Substitutions in a minibinder against a PqqD family protein

The target is a PqqD family protein from Thermomonas sp., or possibly one domain of it.

Target sequence: MEHRRLRRSPDALATQVDGDIMMLVLSTGMYHSLSGVAARIWEVLETPSTLDEISARIAEEYGVSLEQCRMDTQAFLADLSRAGLVDDFA

The starting minibinder has 94 residues: MSSEEYLRPIETEEFKRNFIRSLYRELRREIPSEELDPYREVMEREDAPLPELARAAYSFLRRLEELGLADSEEARTAVELLRRFLERFFPEFR

The predicted pose of the binder on its target:
Amino acid sequence: MEHRRLRRSPDALATQVDGDIMMLVLSTGMYHSLSGVAARIWEVLETPSTLDEISARIAEEYGVSLEQCRMDTQAFLADLSRAGLVDDFA
Amino acid sequence: MSSEEYLRPIETEEFKRNFIRSLYRELRREIPSEELDPYREVMEREDAPLPELARAAYSFLRRLEELGLADSEEARTAVELLRRFLERFFPEFR
């Protein structure tokens, strides 16, 4: 995961509503919403990014330790991948 | 952070009402046409019954299509999200 470049899945439709992100995974028909830091990570993924790139940006923006941020971000990205919201770019 | 805190399931009646209402509000921001004003009363009533919201949302989408008003990519995405949501959870009101 840490060396993979992840992207928003083309199978995910998303729009921003009142600071949240409303999402549908087309192949599964499952709906999701993201808020707070999770919504910010989704915004960063407008550009395909690695775990380290995402974690560094989020840790800097929120003023938190990079190591804890990396662990939390890795777990979150794994959840997004399992839900079909992100996949590998390269 | 865990998926339970930020990847919320949308199975509850309250979440479904909020999903419909939120997409309606987004579309009204993108499309301020007074032709769409008749849907506001139902959509903005806090305790509107979910079947009533779903029926109003179907009519709202039909009206958008009739008028050809959803031109931006954001509006088209919101329309597609709402339409697919209604078809999945309220196909009986199509």

The site spans the target's strands, including Leu13, Thr15, Met22, Leu24 and Tyr31, and reaches a helix bearing Asp79. The binder lays its first and fourth helices against the strands, while its N-terminal segment extends toward Asp79. All structures and binding outcomes here are computed predictions, not measurements. Each trial modifies the current lead, which at first is the starting design.

Trial 1. Does the S3R variant retain, exceed or fall short of the current lead's binding?

Result: It is predicted to retain it, and the lead stands. Binder Ser3, in a loop, hydrogen-bonds to target Asp79. Arginine gives up that bond and sits near the target's similarly charged Arg82, but a new bond from binder Tyr6 to Asp79 may compensate.

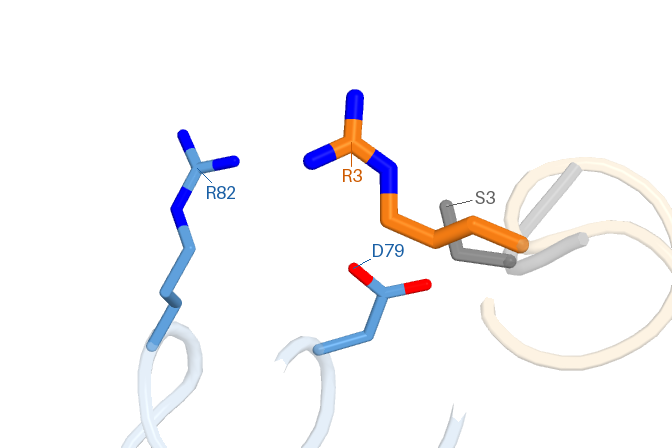
S3R beside target Asp79 and Arg82, with the old side chain gray, the new one orange and target residues blue. Only one of the repeated predictions is pictured each time, with dashes for its possible hydrogen bonds; the text counts only contacts that most of the models share.

Trial 2. Which way do L7K, E80M and F85I shift affinity?

Result: Downward; affinity is predicted to drop. In the lead, binder Leu7 grazes a largely nonpolar patch around target Leu34 and Leu80, while Glu80 and Phe85 meet target Leu13 and Tyr31. A charged lysine may suit that patch poorly, but the variant cannot be placed reliably and no substitution is isolated.

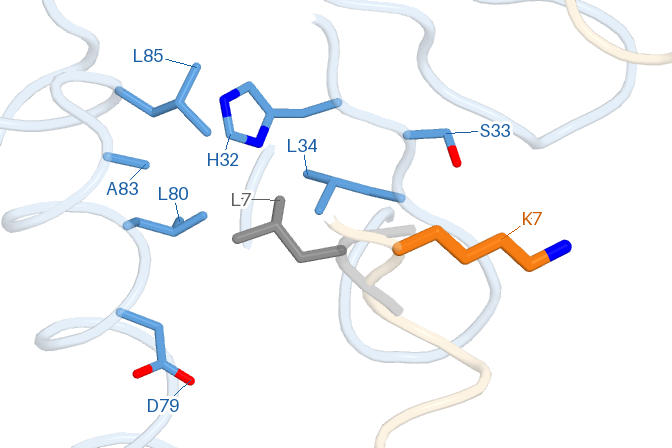
L7K with target His32, Leu34, Asp79 and Leu80.

Trial 3. Are M1N, E74N and F85I worth making?

Result: Not for binding; no change is expected. The binder's first residue loses touch with target Val37, Asn74 gains hydrogen bonds to target Thr15 and Gln16, and Ile85 still meets target Tyr31. Gains and losses may cancel, and none of these substitutions is kept.

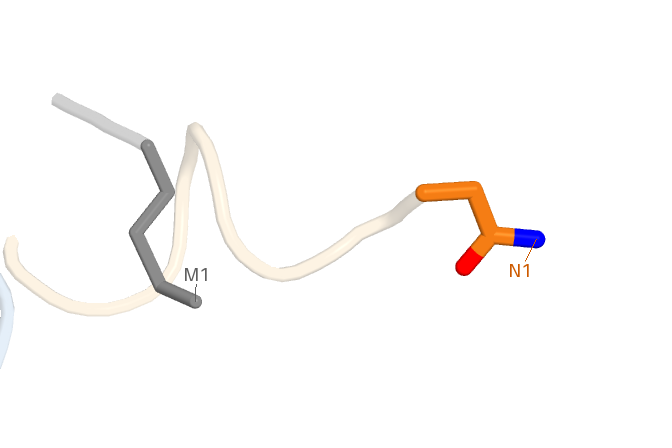
M1N, with the old binder laid onto the new pose and no target residue close enough to draw.

Trial 4. In which direction does T77F push binding?

Result: Downward, by prediction. Thr77, on the binder's fourth helix, lightly brushes target Leu13, Ala14 and Thr15. A phenyl ring may be too bulky there, though the variant yields no dependable arrangement to confirm it.

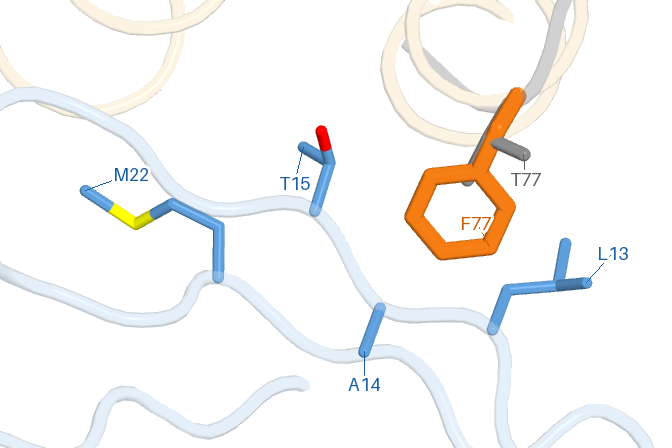
T77F laid onto the earlier design's pose, with target Leu13, Ala14, Thr15 and Met22.

Trial 5. Do Y6W, L7M and R84W strengthen binding?

Result: No, modelled binding weakens. In the lead, binder Tyr6 rests on target Ala38, Leu7 lies near target Leu34, and Arg84 leans against target Leu24 and Leu26. The large tryptophans may crowd these spots, but the variant's placement is uncertain and the cause stays open.

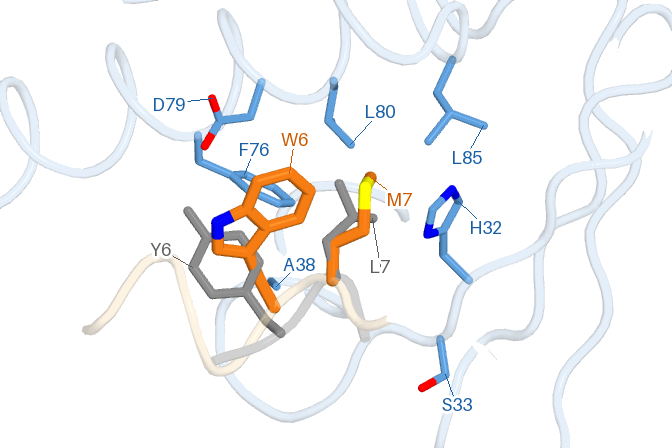
Y6W and L7M with target His32, Ala38, Phe76 and Asp79.

Trial 6. Does E80Q make the binder bind better?

Result: No, predicted binding stays about the same, and Glu80 remains. Both side chains touch target Leu13 from the fourth helix, suggesting that this contact does not need the charge.

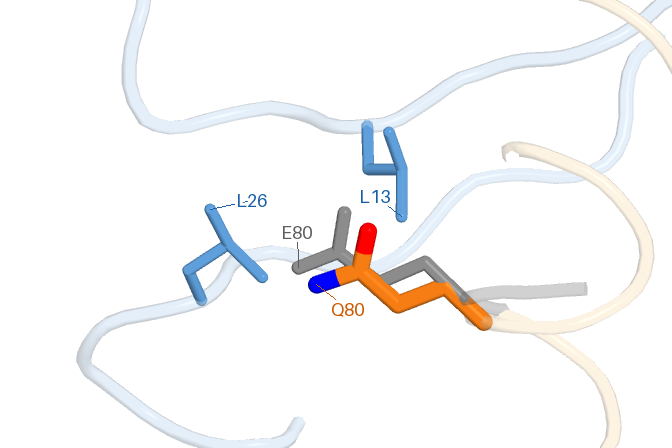
E80Q with target Leu13 and Leu26.

Trial 7. Does the F19L variant match, exceed or trail the current lead?

Result: It matches it in predicted binding and is not adopted. Phe19, on the binder's first helix, contacts target Met22 and Tyr31, whereas leucine reaches only Tyr31. Binder Leu81 and Phe89 also lose contact with target Ala14 and Tyr31, respectively. A smaller nonpolar side chain nevertheless seems sufficient.

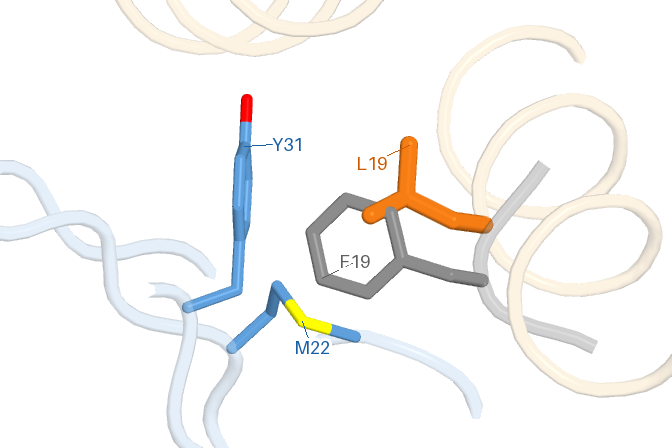
F19L with target Met22 and Tyr31.

Trial 8. Which way does L23R shift affinity?

Result: Downward; affinity is expected to fall. Leu23, on the binder's first helix, skims target Thr15 and Val17. A long, charged side chain may be hard to accommodate there, although no trustworthy complex emerges to show it.

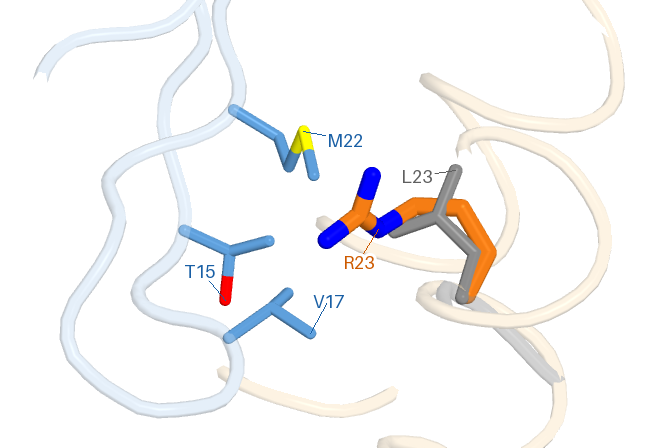
L23R laid onto the earlier design's pose, with target Thr15, Val17 and Met22.

Trial 9. Are Y6P, E26D and T77G worthwhile?

Result: Probably not; binding is predicted to fall. The substitutions remove the ring resting on target Ala38 and trim side chains near target Val17 and Thr15. Proline restricts the backbone and glycine tends to loosen helices, but without a reliable pose neither can be blamed.

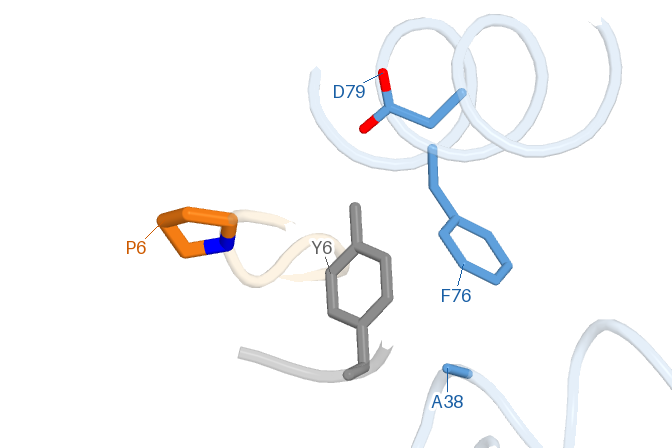
Y6P laid onto the earlier design's pose, with target Ala38, Phe76 and Asp79.

Trial 10. In which direction does L81E push binding?

Result: Downward, as modelled. Leu81, on the binder's fourth helix, nestles against target Leu13, Ala14, Thr15 and Leu24. Burying a charge on this mostly nonpolar surface is probably costly, and the variant finds no convincing placement.

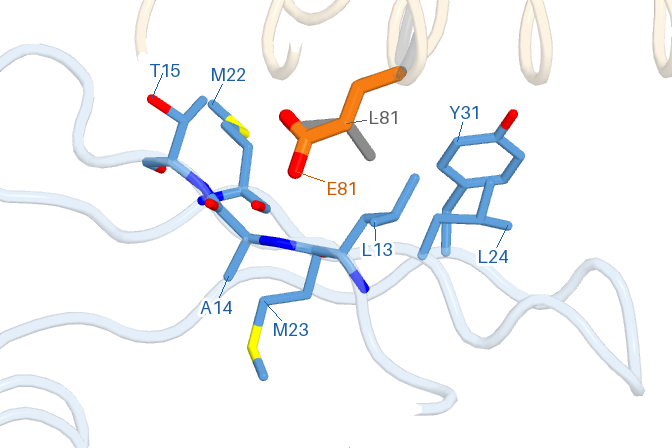
L81E laid onto the earlier design's pose, with target Leu13, Thr15, Met22 and Leu24.

Trial 11. Does F15D strengthen binding?

Result: Yes, predicted binding strengthens greatly, and this variant becomes the current lead. Neither phenylalanine nor aspartate at this first-helix position holds a steady target contact, so direct contacts do not explain the gain. Elsewhere, binder Tyr6 gains a backbone hydrogen bond with target Ser35 and touches Gly36, while binder Leu7 settles on target Leu34. Removing the ring may let the N-terminal segment seat more closely.

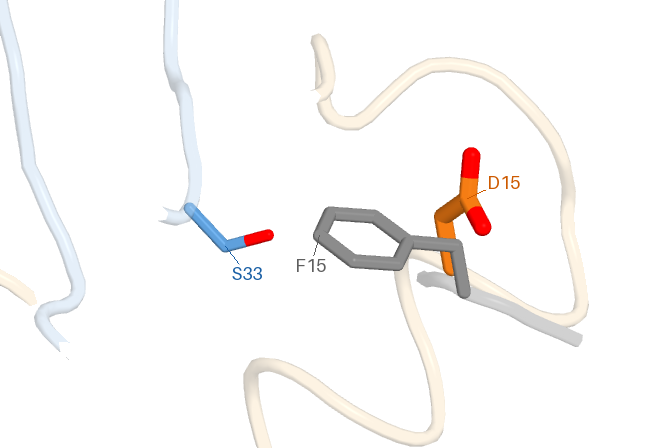
F15D with target Ser33.

Trial 12. Does F85I make the binder bind better?

Result: No, it is predicted to bind far worse. Isoleucine on the fourth helix keeps the backbone hydrogen bond and contact with target Tyr31, but binder Tyr6 slips off target Gly36. A flat ring may fit Tyr31 better. Since F85I is part of the neutral combination in trial 3, its cost may be offset there or depend on the surrounding sequence.

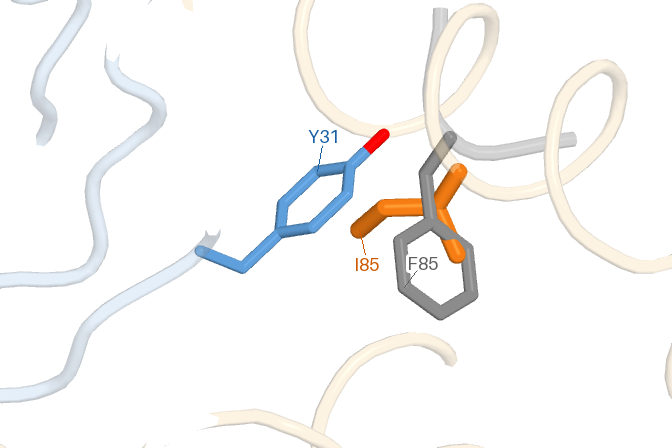
F85I with target Tyr31.

Trial 13. With S22K, E80Q and L81Q, does the binder retain, exceed or fall short of the current lead's binding?

Result: It falls far short in the prediction. Binder Lys22 adds a salt bridge to target Asp20, Gln80 still touches target Leu13, and Gln81 hydrogen-bonds to target Leu13, Thr15 and Met22 while losing Leu24. These polar bonds may not repay the loss of leucine. That would agree with L81E, though the substitutions are not separated here.

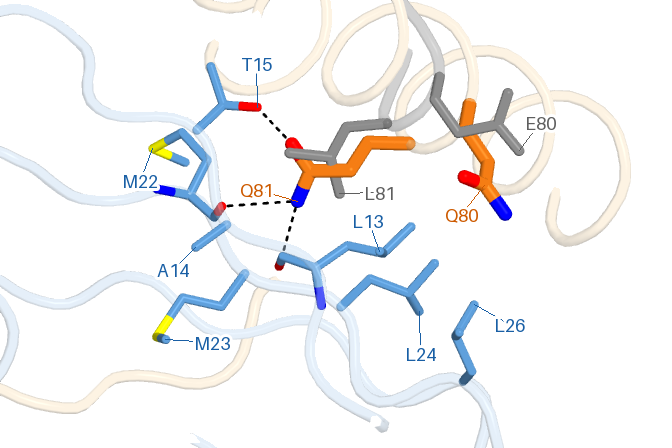
L81Q and E80Q with target Leu13, Thr15, Met22 and Leu24.

Trial 14. Which way do A70E, E74N and T77V shift affinity?

Result: Upward; predicted affinity rises, and all three enter the current lead. Binder Glu74 and Thr77 only graze the target, whereas Asn74 hydrogen-bonds to target Thr15 and the Gln16 backbone, and Val77 sits against target Ala14 and Thr15. Binder Leu23 and Leu81 also reach target Met22, while Glu70, in a loop, makes no lasting contact. The fourth helix seems better seated, but no single substitution can take the credit.

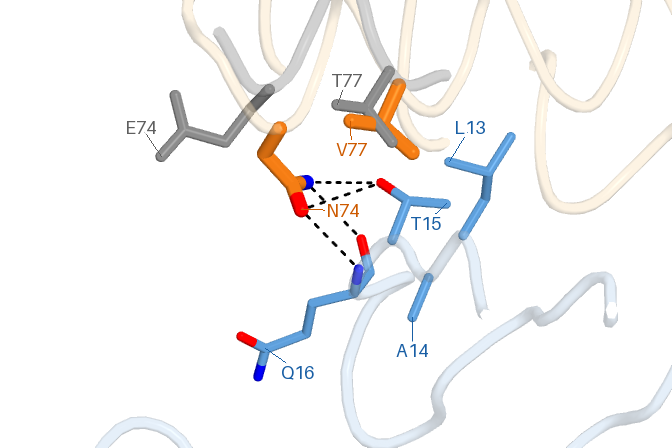
T77V and E74N with target Leu13, Ala14, Thr15 and Gln16.

Trial 15. Are L7F, I10L and F19Y worth making?

Result: Probably not; binding is predicted to fall sharply. Binder Phe7 additionally reaches target Phe76, Ala83 and Leu85, and Tyr19 keeps that position's contacts. However, binder Leu10 loses target His32, and Ser3 no longer rests against target Asp79. The larger ring may wedge the N-terminal segment out of position, though any of the three could contribute.

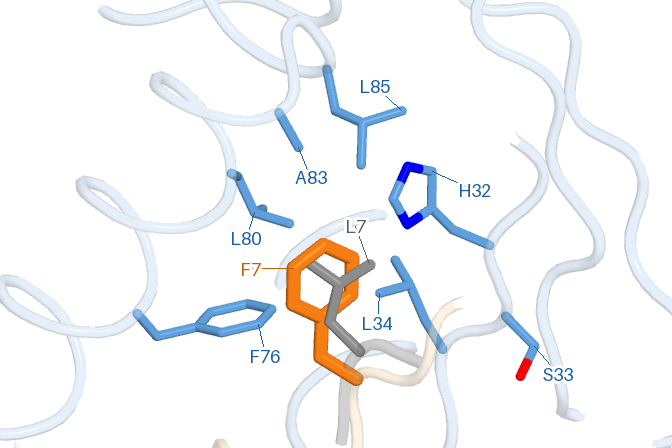
L7F with target His32, Leu34, Phe76, Leu80 and Leu85.

Trial 16. In which direction do L7Q, R8D and F89M push binding?

Result: Steeply downward, by prediction. On the binder's short strand, Gln7 leaves target Leu34 and Leu80, and Asp8 loses the backbone pairing with target Ser33. Binder Met89 lets go of target Tyr31, and the bonds from binder Ser3 to target Asp79 and from Tyr6 to target Ser35 vanish. Together, the changes appear to loosen the N-terminal segment.

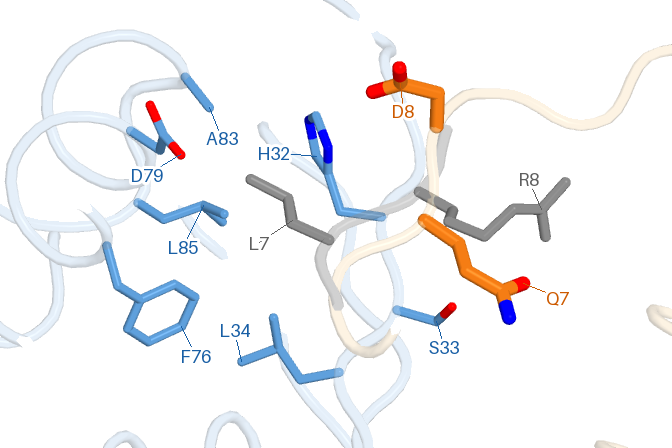
L7Q and R8D with target His32, Ser33, Leu34 and Asp79.

Trial 17. Does L23A strengthen binding?

Result: No, computed binding weakens. Alanine loses leucine's contact with target Met22, and binder Ala78 parts from target Thr15. Binder Arg25 gains a salt bridge to target Asp18, but binder Glu26 brings a like charge near that same residue. Taken with L23R, this suggests that the position needs nonpolar bulk.

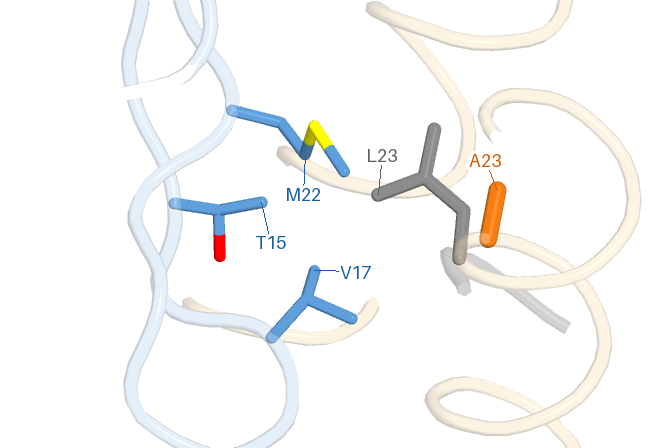
L23A with target Thr15, Val17 and Met22.

The best design overall comes from trial 14 and carries F15D, A70E, E74N and T77V. It is predicted to bind far better than the start, with a confidently modelled interface.

Final sequence: MSSEEYLRPIETEEDKRNFIRSLYRELRREIPSEELDPYREVMEREDAPLPELARAAYSFLRRLEELGLEDSENARVAVELLRRFLERFFPEFR

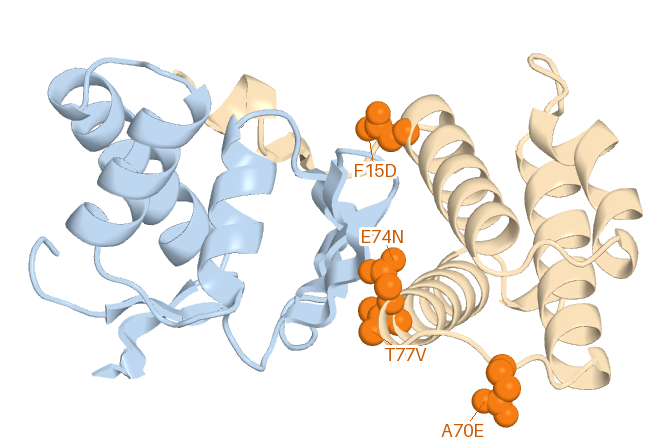
The final complex, with the target pale blue, the binder pale orange and side chains that differ from the start as orange spheres.

What does this target want from a binder?

The predictions favor an N-terminal segment whose backbone, at Tyr6, Arg8 and Ile10, pairs with target Ser35, Ser33 and Tyr31, with binder Leu7 tucked against target Leu34 and Leu80. They strongly prefer aspartate to phenylalanine at binder position 15, apparently for indirect reasons.

On the binder's helices, they favor nonpolar leucines at 23 and 81 around target Met22, and an aromatic ring at 85 against target Tyr31. Near target Thr15, the binder's hydrogen-bonding Asn74 and compact Val77 do well as a set with Glu70. In the starting design, position 19 tolerates leucine and position 80 glutamine.

The predictions argue against arginine or alanine at binder position 23, a bulky ring at 77, and charged or polar side chains at 81. Every combination that replaces Leu7 also fares worse, and extra contacts alone do not ensure better predicted binding.